Side-chain requirements of a nanobody against a PriB/PriC domain protein

A helical surface on which aliphatic side chains lie among charged ones poses a double problem for a binder, which must cover the nonpolar groups while giving a partner to any charge it takes out of water. The site studied here is such a surface, on the primosomal replication protein PriB/PriC domain protein from Gammaproteobacteria, and the binder is a nanobody of 117 residues. The structures and binding effects described below may be plausible, but all are computed and none has been measured.

Target sequence: MRLDQIQQMIDKYVEAELAVLEGKSITFNGRNVTRENLAEIRKGREYWEERLSKVQRQQAHQNASGRFKLVRF

Starting nanobody: DVQLVESGGGVVQPGGSLRLSCVASGYSVSRLVMGWYRQAPGKEREKVAHILPSGNTGYADSAKGRFTISRDESKNTVYLQMNSLRPEDTAAYYCRAADLYREPLYWGQGTLVTVSS

Predicted starting complex, target first:
């Protein structure tokens, strides 16, 4: 899954979280959600944030490995 | 505490432009969901635009194509560039900050925009 797709998922959860914090009832992932669902929405956002971190750590490892190849000789 | 100070409001003619500024203190604007809201007399406050920590933006239908939200992290400031202004854009404009890990929303005091011929 590409970084931009992961970021789009994060953004959808952020927007849902904000809507329920503003007291709205919205349709999200085929369900009606309200402020009572705030904890579930936050867990979903945190899940996608962790996925983003994993991809970013993989890129850092790949860059470090390439850097070591350059400095070896 | 987060403090938000809006500026840049004023009186303009239809078709004119204004840039609103919201200077934040206490928190980095890049870690918050920043937004612009407006309230015309006798109406409910409505979202105009938001900018997410990712930098991705969203707009109300009434603002699309005319308004642009942006931020300058070095000045800890969020902007609303308003072009092609119409009389129905007349309202008090409020900056809002939301911390994703806390419930309270932070509001500025507002800046008045009047569009009249």
């Amino acid at each position: 899954m590409r970084l931009d797709q992961i970021q789009q998922m994060i953004d959808k959860y952020v927007e849902a979280e904000l809507a329920v914090l503003e007291g709205k009832s919205i349709t999200f992932n085929g369900r009606n959600v309200t402020r009572e669902n705030l904890a579930e929405i936050r867990k979903g956002r945190e899940y996608w944030e962790e996925r983003l971190s994993k991809v970013q750590r993989q890129q850092a490892h790949q860059n470090a490995s390439g850097r070591f190849k350059l400095v070896r000789f | 505490d987060v403090q938000l100070v809006e500026s840049g409001g004023g009186v303009v003619q239809p078709g004119g432009s204004l840039r609103l500024s919201c200077v934040a203190s206490g928190y980095s604007v890049s870690r918050l969901v920043m937004g612009w809201y407006r309230q015309a007399p006798g109406k409910e406050r409505e979202k105009v635009a938001h900018i997410l920590p990712s930098g991705n933006t969203g707009y109300a239908d009434s603002a699309k194509g005319r308004f642009t939200i942006s931020r300058d992290e070095s000045k800890n400031t969020v902007y609303l560039q308003m072009n092609s202004l119409r009389p129905e854009d007349t309202a008090a404009y409020y900056c809002r900050a939301a911390d994703l890990y806390r419930e309270p929303l932070y509001w500025g005091q507002g800046t008045l925009v009047t569009v009249s011929s």

Numbering runs sequentially along each chain and follows no antibody scheme. On the target, the helical residues V14, L18, L21 and L38 supply nonpolar surface, with the acids D11, E15, E17 and E22 and the arginines R42 and R45 around them. The starting nanobody sets CDR2 against the target's Q7, D11 and E15, directs framework Y37 and CDR3 R96 at its E22, and extends the rest of CDR3 toward its arginines. Each mutant is made from the running best and compared with it.

The first mutant combines L52N in CDR2 with L100F in CDR3. The binder's L52 rests against the target's D11, while L100 lies against the target's V14 and R45 and forms a backbone hydrogen bond to the latter. The result is a predicted loss, and the starting design stays. No reliable placement emerges for the mutant. A polar amide may replace leucine poorly, or a rigid ring may not fit at 100, but the paired substitutions cannot be separated.

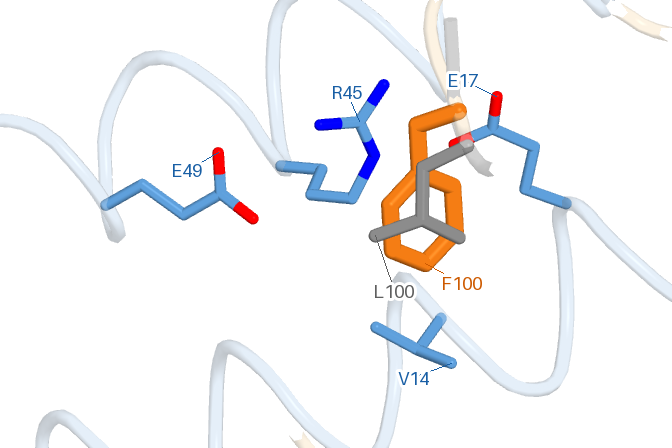
L100F beside target V14, E17, R45 and E49, with the old side chain in gray, the new one in orange and the target's residues in blue. Dashes in these pictures mark polar contacts in a single prediction; the discussion ignores those that don't recur across predictions.

The next pairs G58Y with Y101D. The binder's G58 has no consistent contact, and Y101 hydrogen-bonds to the target's E49. A predicted gain follows, and both substitutions enter the running best. D101 forms a salt bridge with the target's R45, and Y58 grazes its E15. Elsewhere, the binder's L52 reaches V14, while V33 leaves L18 and L100 stops lying against R45. The new charge pair is an attractive explanation, although the tyrosine at 58 may share the credit.

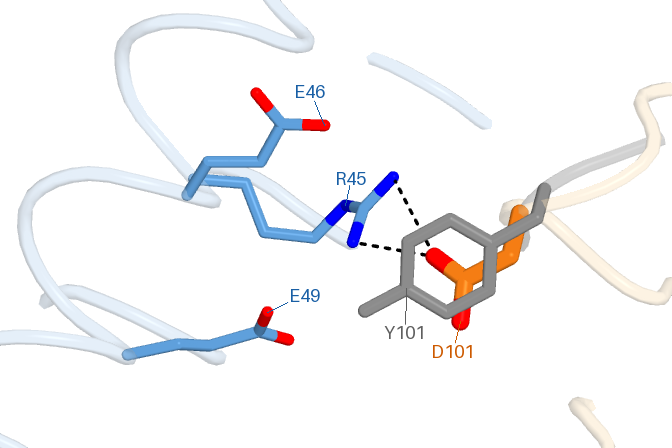
Y101D with target R45, E46 and E49.

H50K and L52H both alter CDR2, where H50 hydrogen-bonds to the target's E15 and touches L18, and L52 covers its D11, V14 and E15. The predicted loss is large, and neither is kept. The mutant cannot be positioned with confidence. Lysine might seem suited to this acidic stretch, but it lacks histidine's compact ring, and the accompanying substitution removes an aliphatic surface, so either could be responsible.

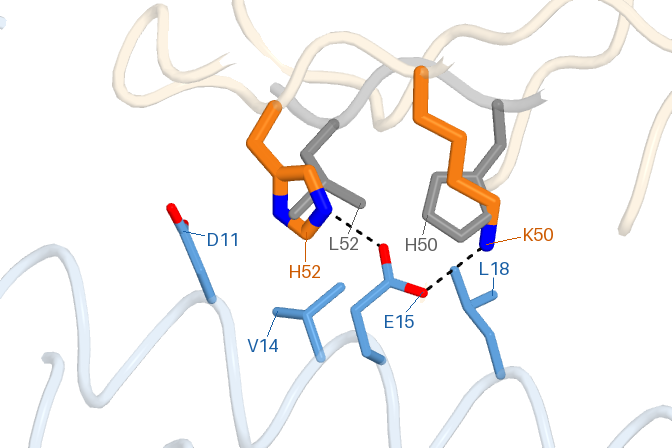
L52H and H50K with target D11, V14, E15 and L18.

N56A is then combined with L100I. The binder's N56 hydrogen-bonds to the target's D11, and L100 now contacts the target's V14 and E17, with a backbone hydrogen bond to R42. This mutant brings a predicted gain and becomes the running best. A56 only brushes D11, whereas I100 retains the E17 contact and the backbone bond and trades V14 for L18. The hydrogen bond from 56 thus appears dispensable, and the branched isoleucine may fit the helix better, though neither substitution is tested alone.

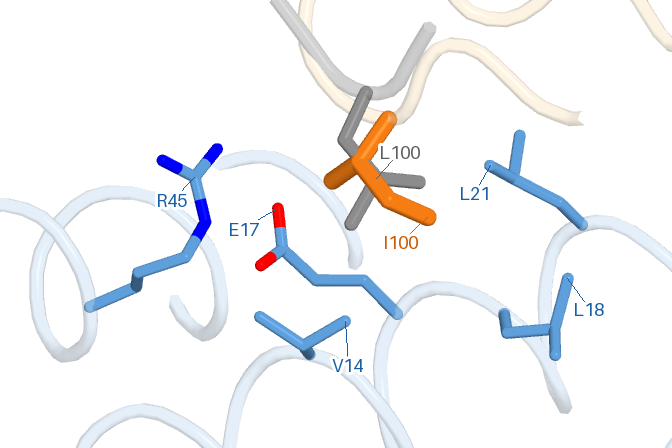
L100I with target V14, E17, L18, L21 and R45.

I100H replaces that isoleucine, which lies against the target's E17 and L18, with an imidazole ring. It gives a large predicted loss, so isoleucine remains. With no dependable model of the complex, the reason must be inferred: a flat, polar ring probably covers the target's L18 less well than an aliphatic chain.

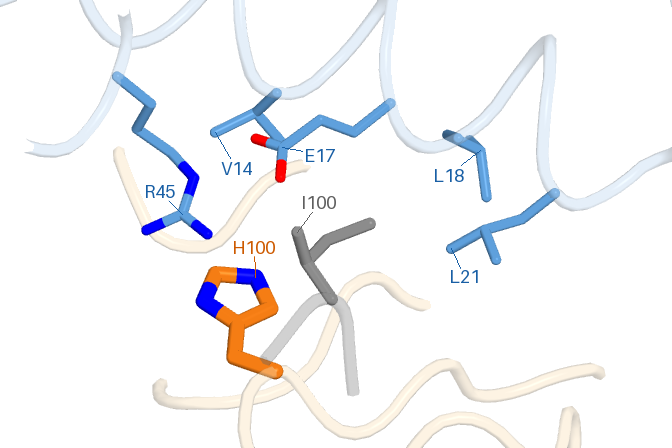
I100H, laid onto the earlier design's pose, with target V14, E17, L18, L21 and R45.

L105E changes a CDR3 leucine that only skims the target's L21 and E22. A large loss is predicted, and the substitution is dropped. E105 finds no lasting partner, and although the binder's V33 regains L18, H50 loses that residue and E103 loses L38. A carboxylate is probably unwelcome between a target leucine and a target glutamate, where it offers little nonpolar surface and faces a like charge.

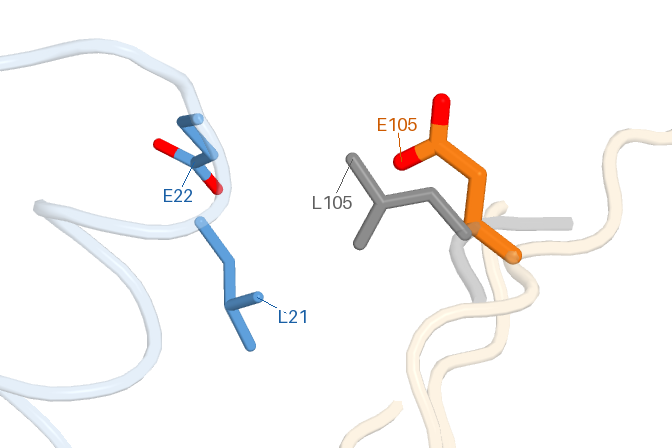
L105E with target L21 and E22.

R96G and E103R together alter charged residues of CDR3. R96 forms a salt bridge with the target's E22 and leans on L18, while E103 pairs with the target's R35 and R42 and touches L21 and L38. The outcome is a large predicted loss, leaving the running best unchanged. No binding mode is clearly defined. Glycine removes the partner of E22, and arginine at 103 would face other arginines, so either substitution could plausibly suffice.

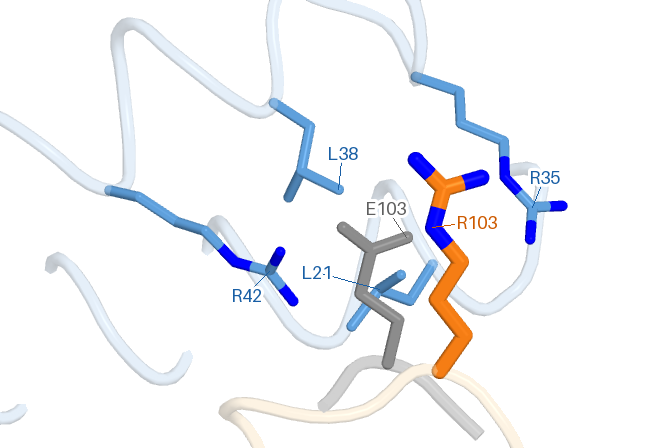
E103R with target L21, R35, L38 and R42.

In the mutant carrying L52F and S54K, the replaced leucine covers the target's D11, V14 and E15, and the serine touches Q7 and hydrogen-bonds to D11. The pair produces a predicted loss and is set aside. The nanobody shifts, bringing F52 against the target's V14, E17, L18 and R45 and K54 to the edge of E46 and E49. Other contacts form, but the binder's H50 loses its hydrogen bond to E15 and R96 its salt bridge to E22. The larger side chains may not fit the original arrangement, and their new contacts seem not to repay the polar ones lost.

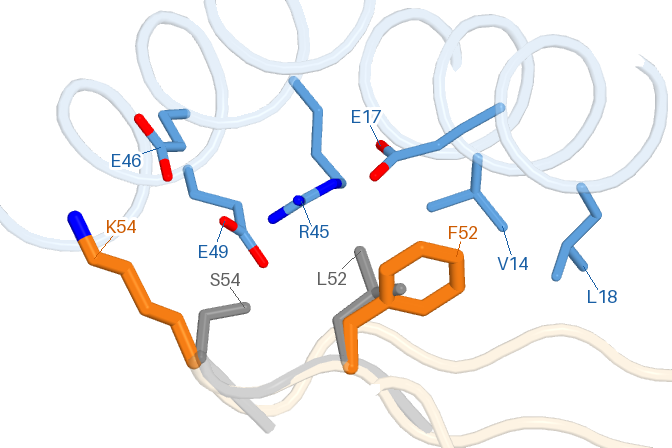
L52F and S54K, with the old binder laid onto the new pose, beside target V14, E17, L18, R45, E46 and E49.

S54G with I100A shortens both the serine bonded to the target's D11 and the isoleucine against its E17 and L18. Here the predicted loss is large, and both original residues stay. The position of the nanobody becomes uncertain. Removing a hydroxyl from CDR2 and nonpolar bulk from CDR3 could weaken either region, and this mutant does not distinguish them.

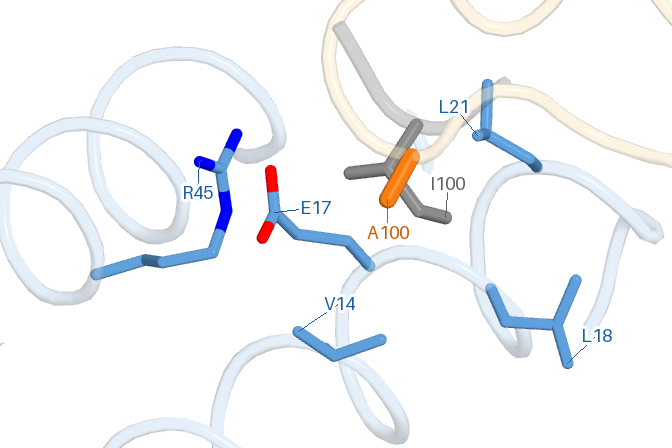
I100A, laid onto the earlier design's pose, with target V14, E17, L18, L21 and R45.

S54Q and E103Y replace the same serine, next to the target's Q7 and D11, and the glutamate paired with its R35 and R42. The mutant is rejected with a large predicted loss. It yields no trustworthy complex. Glutamine may be too long to reproduce the serine's hydrogen bond, and tyrosine cannot form the glutamate's salt bridges, but their shares are unknown.

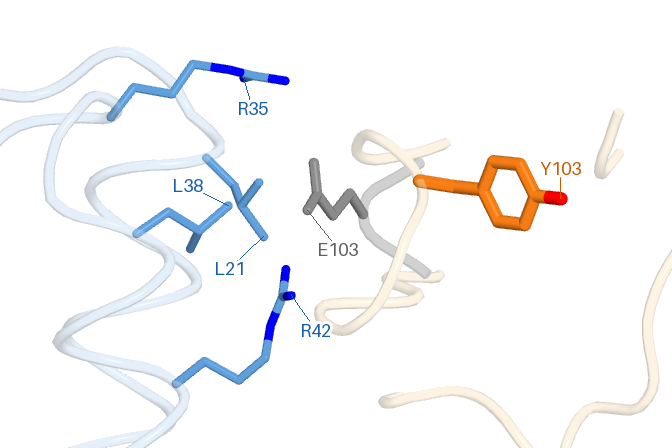
E103Y with target L21, R35, L38 and R42.

I100A is next made alone, trimming the side chain that meets the target's E17 and L18. This too is a large predicted loss and is not retained. Again no placement is convincing. Alanine at 100 is therefore enough to cause such a loss, which leaves the effect of S54G open. Since alanine could still make the backbone bond to the target's R42, the missing aliphatic bulk is the likely cause.

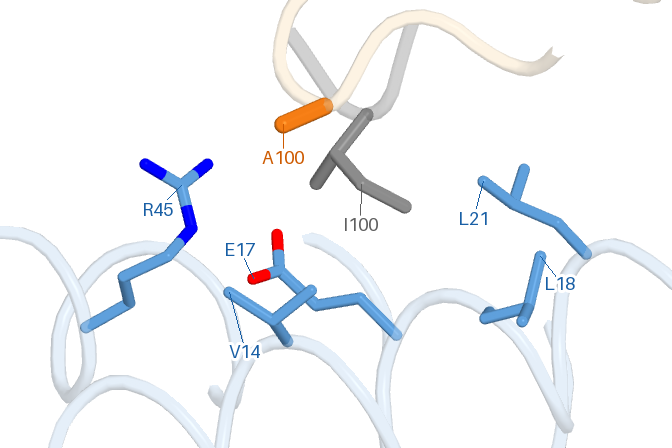
I100A alone, laid onto the earlier design's pose, with target V14, E17, L18, L21 and R45.

A98S adds a hydroxyl to a CDR3 alanine in marginal contact with the target's L18. The prediction is a large loss, so alanine is kept. S98 touches L18 just as lightly, but the binder's E103 loses its contacts with the target's L21 and L38 and its salt bridge to R42. The local contact explains little, and the hydroxyl may instead disturb the shape of the loop.

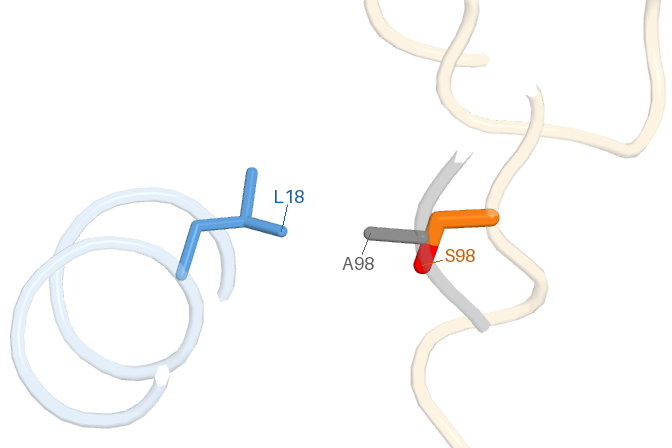
A98S with target L18.

D101F exchanges the aspartate paired with the target's R45 for an aromatic ring. A predicted loss results, and aspartate stays. F101 lies against R45, and the binder's I100 moves from the target's L18 to L21. A ring can stack on arginine, but charge pairing appears to serve better here, in agreement with the earlier gain when aspartate replaced tyrosine.

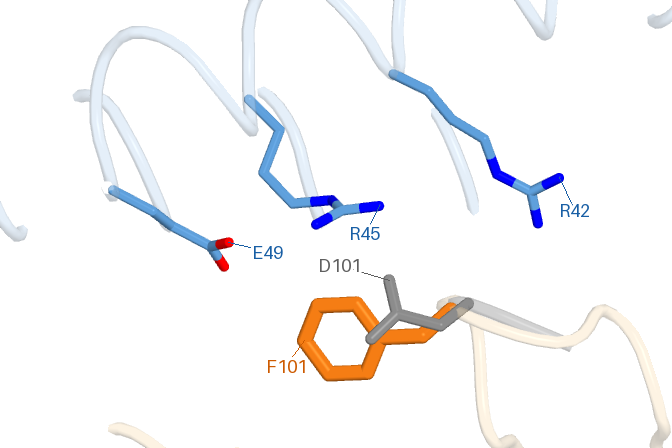
D101F with target R42, R45 and E49.

V33L and H50Y enlarge a CDR1 valine that lightly meets the target's V14 and L18 and the histidine that bonds to its E15 and touches L18. They incur a large predicted loss and are discarded. In a shifted pose, L33 contacts the target's V14, and Y50 lies against V14 and hydrogen-bonds to D11. The binder's Y37 and K47 both release E22, with K47 pairing instead with D11 and E15. The added bulk may push the nanobody out of register along the helix.

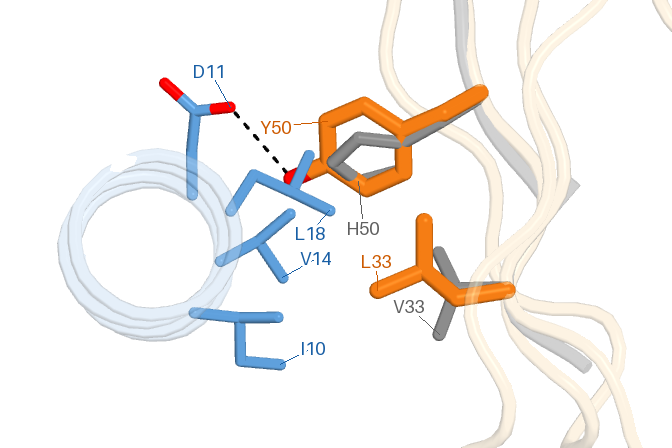
H50Y and V33L, with the old binder laid onto the new pose, beside target I10, D11, V14 and L18.

P104R replaces a CDR3 proline that has no regular contact with the target. It gives a large predicted gain and is carried into the running best. R104 itself merely grazes the target's L21, but the binder's L105 takes over L21 from E103, E103 settles against R42, and H50 lies closer against E15. The arginine's own contact does not explain so large an effect. Removing proline's backbone constraint may let the loop seat better, and added positive charge may suit the acidic helix.

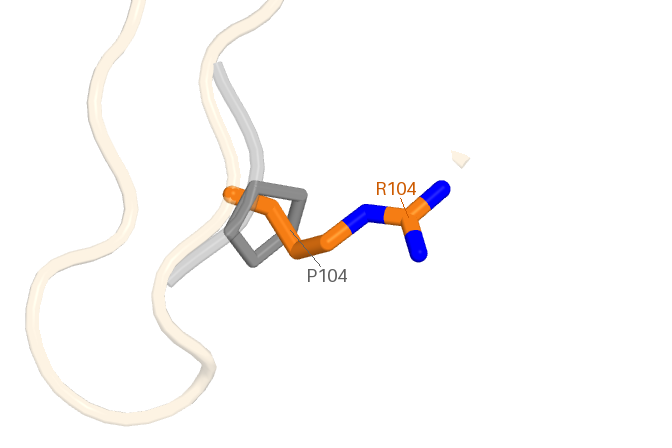
P104R, with no target residue close enough to be drawn.

H50K and I100E place charges where histidine meets the target's E15 and L18 and isoleucine meets its E17 and L18. The pair leads to a large predicted loss and is not adopted. The pose moves, with K50 forming salt bridges to the target's D11 and E15 and E100 to R45. However, E100 also sits near the like-charged E17, and the binder's Y37 and K47 lose E22. The new charge pairs apparently cannot offset that repulsion and the lost contacts with L18 and E22.

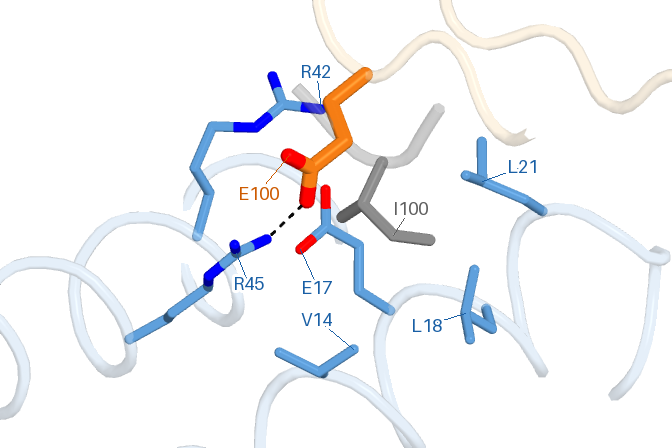
I100E with target V14, E17, L18, L21, R42 and R45.

I100A is also tested in the presence of R104, where isoleucine still contacts the target's E17 and L18. Once more a large loss is predicted, and the running best stands. The complex is again poorly determined, suggesting that the altered loop depends on aliphatic bulk at 100 as it did before.

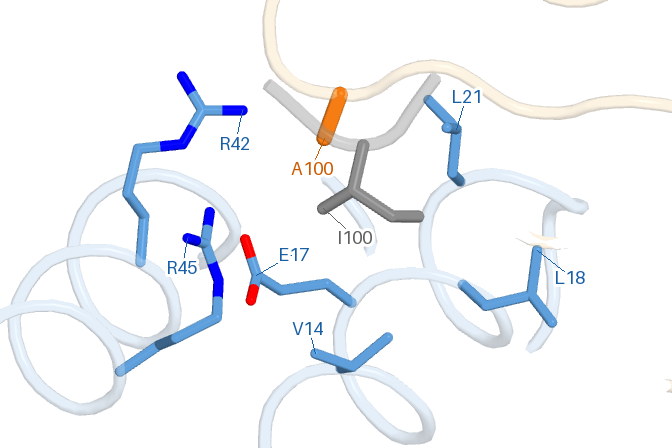
I100A in the design carrying R104, laid onto the earlier design's pose, with target V14, E17, L18, L21, R42 and R45.

The best design overall carries N56A, G58Y, L100I, Y101D and P104R. It shows a large predicted gain over the start, and its interface is modelled with confidence.

Final nanobody: DVQLVESGGGVVQPGGSLRLSCVASGYSVSRLVMGWYRQAPGKEREKVAHILPSGATYYADSAKGRFTISRDESKNTVYLQMNSLRPEDTAAYYCRAADIDRERLYWGQGTLVTVSS

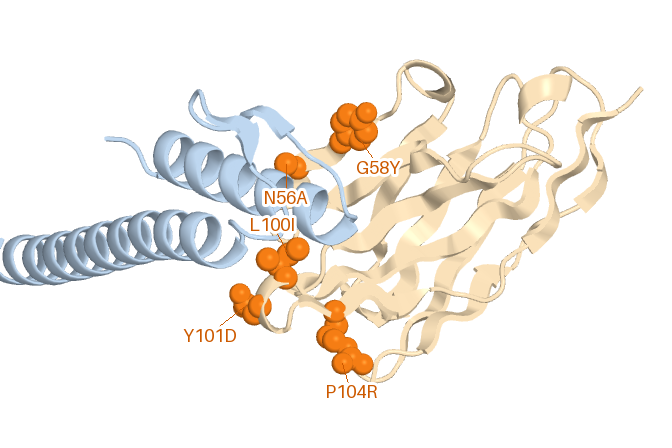
The whole final complex, with the target in pale blue, the binder in pale orange and the side chains that differ from the start as orange spheres.

The predictions favor a binder that covers the target's leucines with aliphatic groups and matches the charges around them. Position 100 calls for isoleucine or a similar chain against the target's L18, with L105 over L21 and a small nonpolar alanine at 98. Acids at 101 and 103 suit the target's R45 and R42, while Y37, K47 and R96 engage its E22. In CDR2, the favored set is H50 at the target's E15, L52 over D11 and E15, and S54 bonded to D11, although these positions, like 96 and 103, were varied only in pairs. Arginine is preferred to proline at 104, probably through an indirect effect. The changes to avoid are a small or polar residue at 100, an acid at 105, a hydroxyl at 98, loss of the acids facing the target's arginines, and longer CDR2 side chains that gain contacts at the cost of the original register on the helix.